Interface edits in an antibody Fv against RstR

Target, the transcriptional repressor RstR of cryptic phage CTXphi: MKIKERLANQRKAINKTQAQMADEIGISLTSYKKYESGEGLPTMENLVKIADALEISIDELCGRWATDENQELMLRLKKIQQLDEEEQKAISMVLESMLIRHSTKSILNHGA

Starting Fv: VH: QVQLQESGPGLVKPSETLSLTCTVSGFSLSSSNLHWVRQAPGKGLEWLGVIYKGGNTEYNTPFTSRLTISVDTSKNQFSLKLSSVTAADTAVYYCARSSLGAFDHWGQGTLVTVSS VL: EIVLTQSPDFQSVTPKEKVTITCRASQSVESYLHWYQQKPDQSPKLLIKHASTLESGIPSRFSGSGSGTDFTLTINSLEAEDAATYYCQQGYDTPWTFGQGTKLEIK

Structure prediction before any mutation:
């Protein structure tokens, strides 16, 4: 899916008009319309502003999301951000513990 | 209470630079699109240019070589500089804020006369 | 550049009558056409935004209609304080432009 189609889909998904997008990123309406029609490409600076206005990463906007496996993981990570402070702390402890466990296994397996 | 107020000299000599400042209150300069519009005595309104949030500018075609619009967020001000003025630049100058293409707030305007 | 042409340039009107002012754009501006009232020695005041949306604090006797290239400002039952010059403005494409103005006077 091309960047122009991703822009239009992501904007419509959050119920914003092209005029609202143009105002939020600080460009003319006709410049924004050219991005969605494919008559122009945003600069890197404007692409960052677009991603910020859509509240998504540049990777999501550009379609550089990983496979189905990574999509499920990313969805779980987004859900974790919605949890309360105690729940997030608990998950962080589990993640840190598993990463330490893995690093320890890697050190031992290097035959040191 | 959004407010915009123009200030600057009311008299400018031909060939010199017209310099105006718009002081704002009740909103953030850094999150707003800000414009200069002028009106020659007894004439209609003429859009001069915009400074977008983020600092990019666009100027009306006749002014691209003479006009500079800039912002000073520390002073809550944005400014107009118009070089090489002639009597044709005599006008009331307005600063204004836009939202979705409409000018929802205007300064009171300041008359600038270009005369020797 | 998008040229906006207003009609009429001038109109002398009896109080309580209906007034219609038109604005024609040289190309489509979709709904990004706005109307302003300017009284002598005052700043313009936004009346109607986006063709038909009444700005807060503006009397309901003012209304706007149109889209694309043909737009109308209507004052139903004119009042004495409505004597002013009226401008349309497009915010669709830069340079943003205004119509030449329509001056209304009270008979």
């Amino acid at each position: 899916m091309k960047i122009k189609e991703r822009l239009a889909n992501q904007r419509k998904a959050i119920n914003k008009t092209q005029a609202q997008m143009a105002d939020e990123i600080g460009i003319s309406l006709t410049s924004y319309k050219k991005y969605e029609s494919g008559e122009g490409l945003p600069t890197m600076e404007n692409l960052v502003k677009i991603a910020d206005a859509l509240e998504i990463s540049i990777d999501e906007l550009c379609g550089r999301w990983a496979t189905d496996e990574n999509q499920e993981l990313m969805l779980r990570l987004k859900k974790i951000q919605q949890l309360d402070e105690e729940e997030q702390k608990a998950i962080s402890m589990v993640l840190e513990s598993m990463l330490i466990r893995h690093s320890t296994k890697s050190i031992l397996n290097h035959g040191a | 209470q959004v407010q915009l107020q123009e200030s600057g000299p009311g008299l400018v000599k031909p060939s010199e630079t017209l310099s105006l400042t718009c002081t704002v209150s009740g909103f953030s300069l850094s999150s707003s699109n800000l414009h200069w519009v002028r009106q020659a005595p007894g004439k209609g309104l003429e859009w001069l240019g915009v400074i977008y949030k983020g600092g990019n500018t666009e100027y009306n075609t006749p002014f691209t070589s003479r006009l500079t619009i800039s912002v000073d967020t520390s002073k809550n001000q944005f400014s107009l500089k118009l070089s090489s003025v002639t009597a044709a630049d005599t006008a009331v100058y307005y600063c204004a804020r836009s939202s979705l293409g409409a000018f929802d707030h205007w300064g009171q305007g300041t008359l600038v006369t270009v005369s020797s | 550049e998008i040229v906006l042409t207003q009609s009429p340039d001038f109109q002398s009107v009896t109080p309580k009558e209906k007034v219609t002012i038109t604005c024609r754009a040289s190309q489509s501006v979709e709904s990004y056409l706005h109307w302003y009232q300017q009284k002598p020695d005052q700043s313009p005041k936004l009346l109607i935004k986006h063709a038909s949306t009444l700005e807060s604090g503006i009397p309901s006797r003012f209304s706007g209609s149109g889209s694309g290239t043909d737009f109308t400002l209507t004052i139903n039952s004119l009042e004495a304080e409505d004597a002013a010059t009226y401008y349309c403005q497009q915010g669709y494409d830069t340079p943003w432009t205004f119509g030449q103005g329509t001056k209304l006077e009270i008979k």

The site consists of target helices and the loop from Gly26 to Ser28. VH Tyr52 lies on that loop, while VH Asn33, Lys53 and Leu100 gather around Asp23. VL Tyr32 covers Ala19 and Leu29, VL Tyr92 and Asp93 meet Thr30, and VL Glu30 pairs with Lys33. Binder residues are marked VH or VL and numbered sequentially along each chain; unmarked residues are the target's. All structures and binding effects here are computed, and nothing has been measured.

The first step is VH Gly101Met, in CDR-H3, where the glycine has no stable contact with the target. The variant is predicted to bind better, and the edit is kept. The methionine rests against Ala19 and Leu29, while VL Tyr92 lets go of Leu29 and Thr30. Covering this nonpolar patch with a flexible hydrophobic side chain probably outweighs those losses.

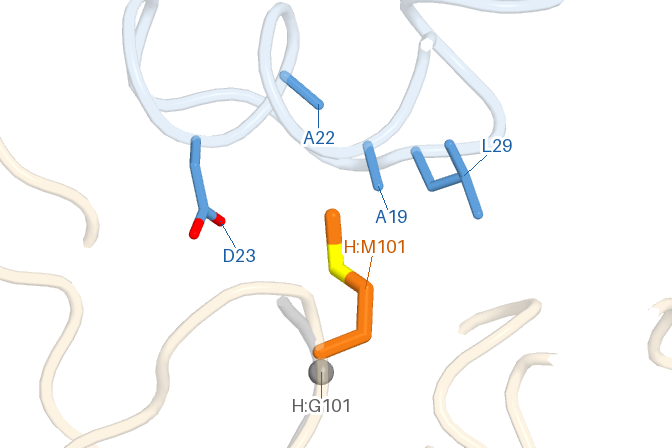
VH Gly101Met, with the old residue in gray, the new in orange, and target Ala19, Ala22, Asp23 and Leu29 in blue. The close-ups each come from a single predicted structure, whose polar contacts are dashed; the text follows the consensus of the predictions, so the two can differ.

Next is VH Lys53Val + VL Gly91Trp. The CDR-H2 lysine now hydrogen-bonds to the Glu24 backbone and lies against Glu24 and Gly26; the CDR-L3 glycine grazes Leu29. A far weaker binder is expected, so the pair is dropped. No reliable pose emerges. Valine cannot make the lysine's side-chain bonds and tryptophan may crowd the interface, but either cause is conjecture.

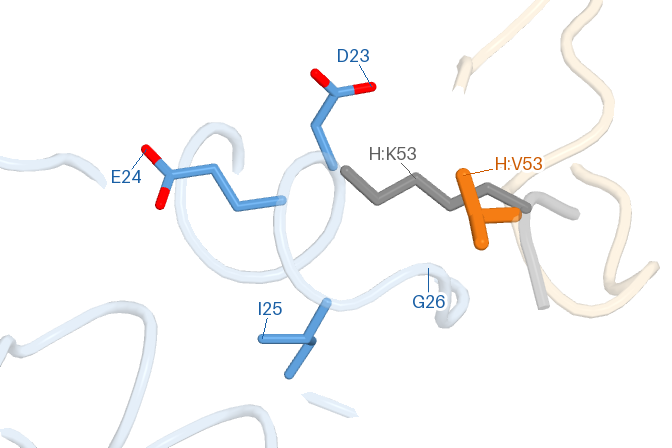
VH Lys53Val with target residues Asp23 to Gly26.

VH Gly54Phe + VL Tyr32Phe changes a CDR-H2 glycine that brushes Lys49 and the CDR-L1 tyrosine on Ala19 and Leu29. The result is superior by the score and becomes the best design so far. VH Phe54 settles against Ile25 and Lys49, and VL Phe32 keeps the tyrosine's partners. VL Tyr92 regains Thr30, while VH Leu100 stops packing against Asp23. Either the added ring or the removal of a hydroxyl near nonpolar surface could explain the gain.

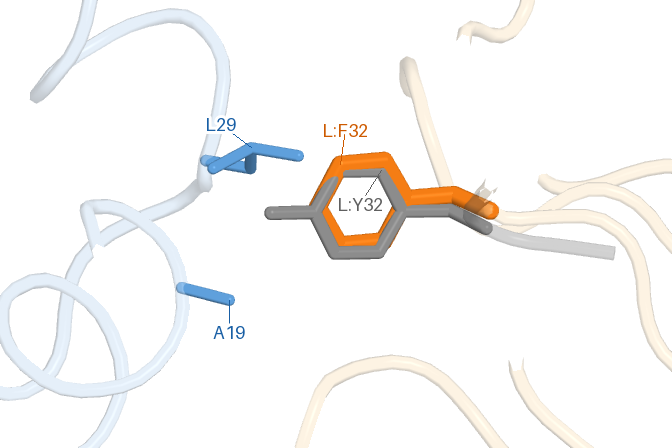
VL Tyr32Phe beside target Ala19 and Leu29.

VH Tyr52Phe + VL Gly91Met alters the CDR-H2 ring on Gly26, Ile27 and Ser28, and the glycine near Leu29. This variant is predicted to bind far worse and is set aside. The phenylalanine keeps the loop contacts, but the new methionine finds no lasting partner. Among other shifts, VH Leu100 and Met101 both leave Ala19. Bulk at VL 91 may disturb CDR-H3, though the missing hydroxyl could also matter.

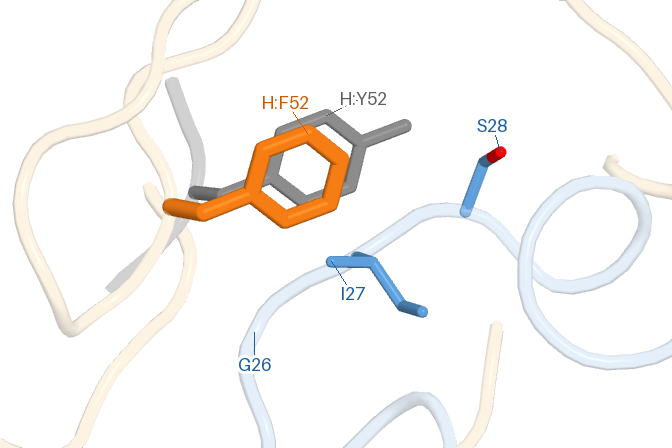
VH Tyr52Phe with target Gly26, Ile27 and Ser28.

VL Glu30Trp replaces the CDR-L1 glutamate that forms a salt bridge with Lys33. By the score it is far inferior, and the glutamate stays. The complex cannot be modelled with confidence. Losing the charge pair is a likely cause, perhaps compounded by the size of the indole.

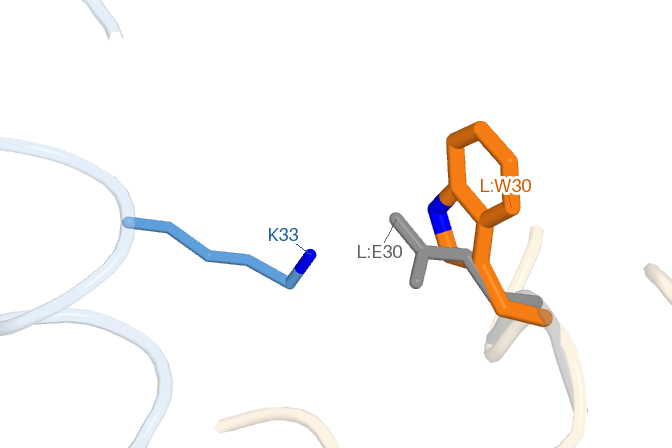
VL Glu30Trp near target Lys33.

In VH Phe54Val + VL Phe32Glu, the VH ring on Ile25 and Lys49 and the VL ring on Ala19 and Leu29 are both exchanged. The variant is expected to be a much weaker binder and is not kept. Its placement is uncertain, but a carboxylate plausibly suits the nonpolar patch poorly, and valine has less reach than phenylalanine.

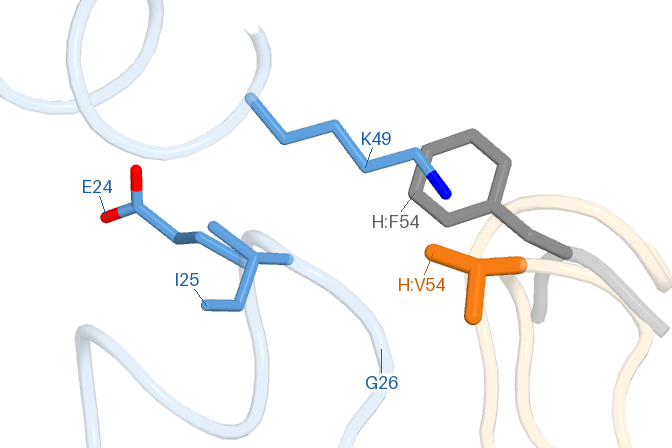
VH Phe54Val laid onto the earlier design's pose, near target Ile25 and Lys49.

VH Tyr52Lys + VL Phe32Asp puts charges in place of the ring on the Gly26 to Ser28 loop and the ring on Ala19 and Leu29. Predicted binding is far worse, so both rings remain. There is no dependable pose to inspect. Charged groups are costly to remove from water, which may count against either edit.

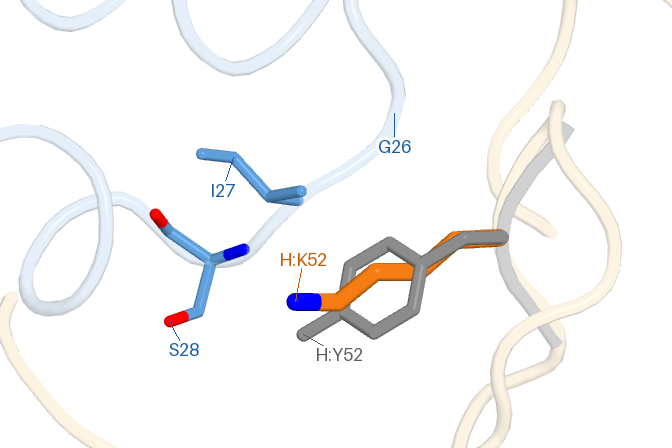
VH Tyr52Lys laid onto the earlier design's pose, with target Gly26, Ile27 and Ser28.

The next step, VH Phe54Gly + VL Glu30Ser, changes the ring against Ile25 and Lys49 and the acid paired with Lys33. It is far inferior by the score and is discarded. The glycine only skims Glu45 and Lys49, the serine holds no steady contact, and VH Leu100 and Met101 lose Ala19. Giving up packing and a salt bridge together probably costs more than the rearranged contacts at Asp23 and Leu29 return.

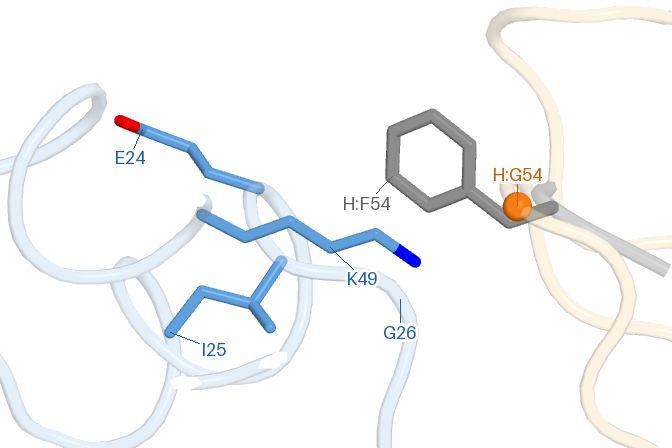
VH Phe54Gly with target Glu24, Ile25, Gly26 and Lys49.

VH Phe54Gly + VL Phe32Leu combines the same edit at Ile25 and Lys49 with an aliphatic replacement for the ring on Ala19 and Leu29. The pair is predicted to bind worse and is dropped. The glycine hardly reaches Lys49, the leucine holds only Ala19, and VH Met101 loses Leu29, although VL Tyr92 picks it up. Thinner coverage of both patches is the likely reason.

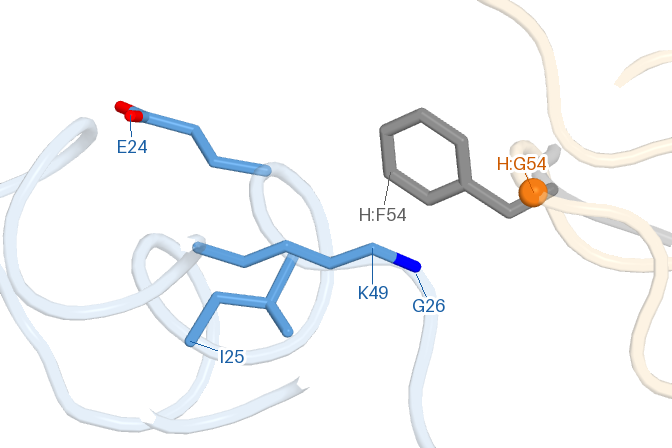
VH Phe54Gly beside target Ile25 and Lys49.

VH Tyr52His + VH Leu100Glu edits the tyrosine on the target loop and the CDR-H3 leucine, which contacts Ala19 and Gln20 and bonds through its backbone to Asp23. A weaker binder is expected, and neither edit is retained. Histidine reaches only Gly26, glutamate just grazes Asp23, and VL Tyr92 loses Thr30. The smaller ring may cover too little, and Asp23 may repel the new acid.

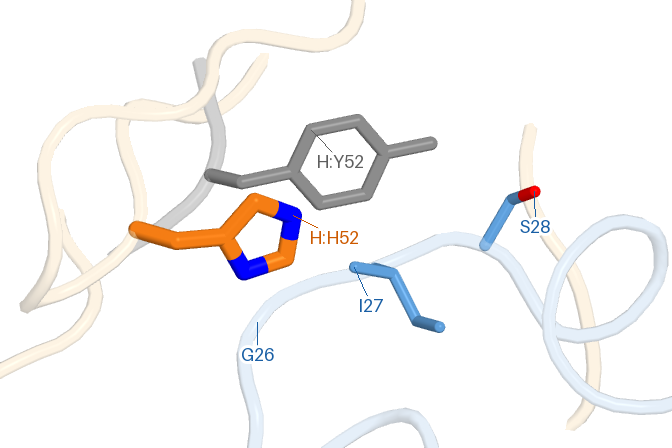
VH Tyr52His with target Gly26, Ile27 and Ser28.

VL Glu30Leu + VL Gly91Ser replaces the salt-bridge partner of Lys33 and the glycine at the edge of Leu29. The variant is predicted to bind much worse and is left behind. It yields no trustworthy pose. Leucine cannot pair with lysine, which fits a need for the charge, but the serine may contribute too.

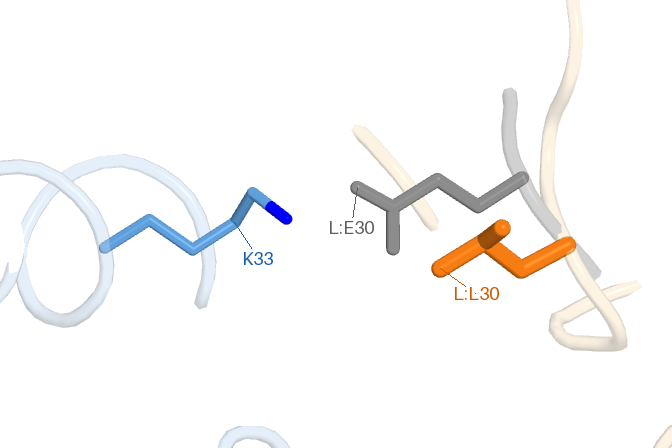
VL Glu30Leu near target Lys33.

VH Phe54Tyr + VL Phe32Gln adds a hydroxyl to the ring on Ile25 and Lys49 and swaps the ring on Ala19 and Leu29 for an amide. By the score this is far inferior to the best design so far, which stands. Tyrosine preserves its position's contacts, but glutamine retains only Leu29. VH Leu100 loses Ala19 and VH Tyr52 loses Ser28, while VH Asn56 gains a bond to the Gly26 backbone. The losses at Ala19 point tentatively to the VL edit.

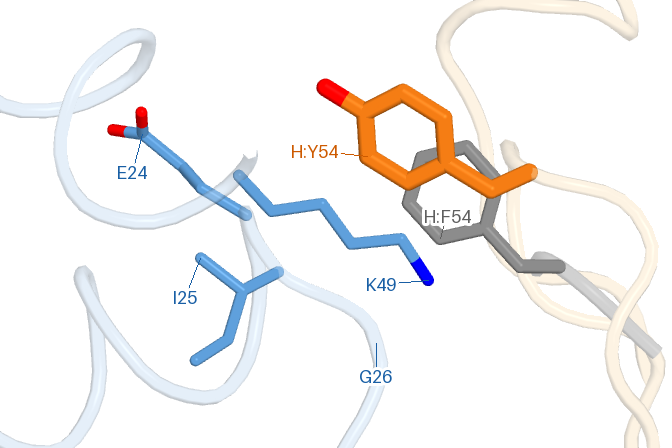
VH Phe54Tyr with target Glu24, Ile25, Gly26 and Lys49.

VH Phe54Tyr + VL Phe32Glu changes the same rings, this time placing an acid by Ala19 and Leu29. It is expected to be a far weaker binder and is not adopted. The tyrosine adds Gly26 to Ile25 and Lys49, but the glutamate touches only Leu29, and VH Leu100 again leaves Ala19. Polarity at VL 32 seems the likelier problem.

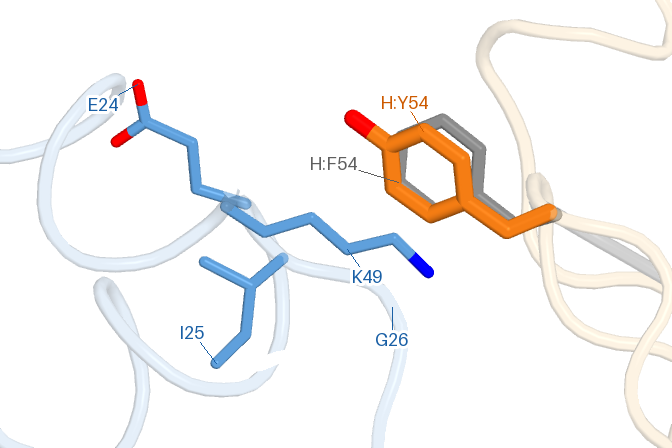
VH Phe54Tyr beside target Ile25, Gly26 and Lys49.

VH Leu100Thr + VL Glu30Asp shortens both the side chain on Ala19 and Gln20 and the acid that meets Lys33. Predicted binding is far worse, and the pair is dropped. No pose is well supported. Aspartate keeps the charge but may lack the reach, or threonine may offer too little nonpolar surface.

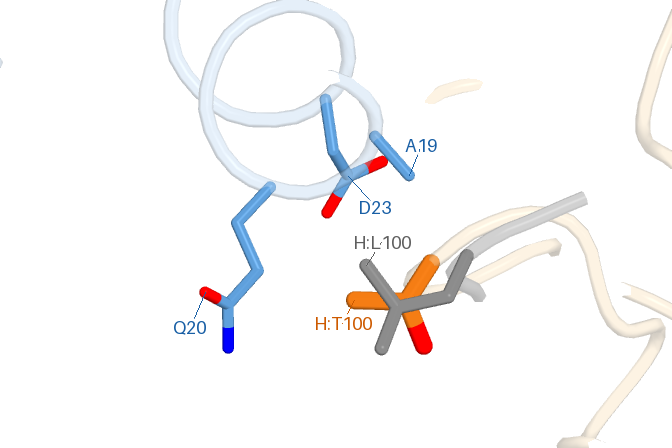
VH Leu100Thr with target Ala19, Gln20 and Asp23.

VH Asn33Thr + VL Thr94Leu replaces a CDR-H1 asparagine hydrogen-bonded to Asp23 and a CDR-L3 threonine with no consistent contact. The variant is predicted to bind better, and both edits carry forward. VL Leu94 now lies against Ser28, which VH Tyr52 releases, while VH Thr33 only brushes Asp23. The new packing may outweigh the lost hydrogen bond, though neither edit is tested alone.

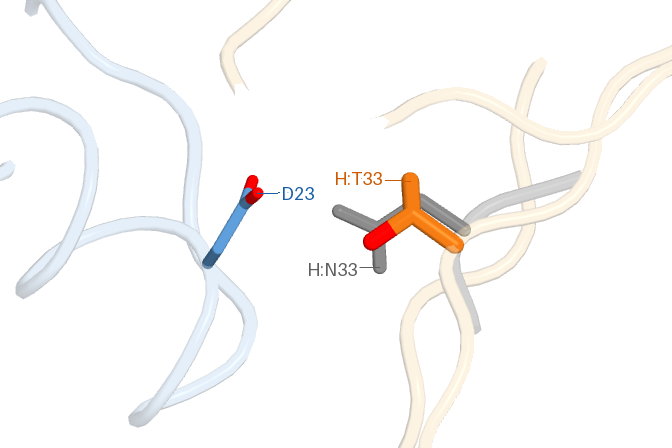
VH Asn33Thr beside target Asp23.

VL Phe32Gln changes only the ring on Ala19 and Leu29. It is far inferior by the score, so phenylalanine stays. The pose shifts, with glutamine touching Thr17 and hydrogen-bonding to Gln20, and VH Thr33 bonding to Asp23. VH Leu100 and Met101 both lose Ala19. The new polar bonds apparently do not repay the loss of hydrophobic packing.

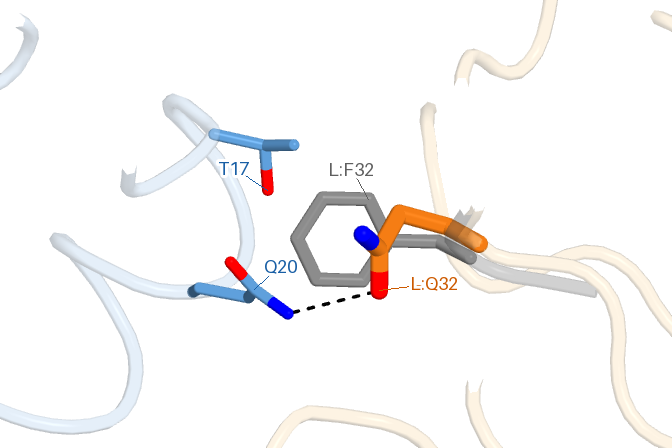
VL Phe32Gln with target Thr17 and Gln20, the old binder laid onto the new pose.

The best design overall carries VH Asn33Thr + VH Gly54Phe + VH Gly101Met + VL Tyr32Phe + VL Thr94Leu. It is predicted to bind far better than the start, and its interface is modelled with confidence.

Final Fv: VH: QVQLQESGPGLVKPSETLSLTCTVSGFSLSSSTLHWVRQAPGKGLEWLGVIYKFGNTEYNTPFTSRLTISVDTSKNQFSLKLSSVTAADTAVYYCARSSLMAFDHWGQGTLVTVSS VL: EIVLTQSPDFQSVTPKEKVTITCRASQSVESFLHWYQQKPDQSPKLLIKHASTLESGIPSRFSGSGSGTDFTLTINSLEAEDAATYYCQQGYDLPWTFGQGTKLEIK

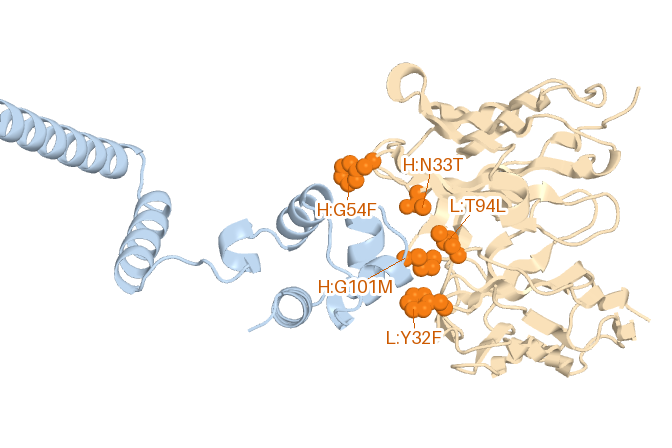
The whole final complex, with the target pale blue, the binder pale orange and the side chains that differ from the start as orange spheres.

Against RstR, the predictions favor hydrophobic cover over Ala19 and Leu29, from methionine at VH 101 and an aromatic ring at VL 32, together with glutamate at VL 30 to pair with Lys33. Single edits support each of these positions.

The other preferences rest on paired edits or contacts alone. They include leucine at VH 100 on Ala19 and Gln20, with its backbone bonded to Asp23, tyrosine at VH 52 on Gly26 and Ile27, phenylalanine at VH 54 on Ile25 and Lys49, and leucine at VL 94 on Ser28. VH Lys53 and Asn56 bond to the backbone of Glu24 and Gly26 respectively, while VL Tyr92 and Asp93 hold Thr30. The hydrogen bond from VH 33 to Asp23 appears dispensable, at least alongside VL Leu94.

The predictions argue against an acid or amide at VL 32 and against replacing VL Glu30. With less certainty, they also disfavor shrinking VH Phe54, making VH 100 polar, exchanging VH Tyr52 or Lys53, and adding a side chain at VL Gly91.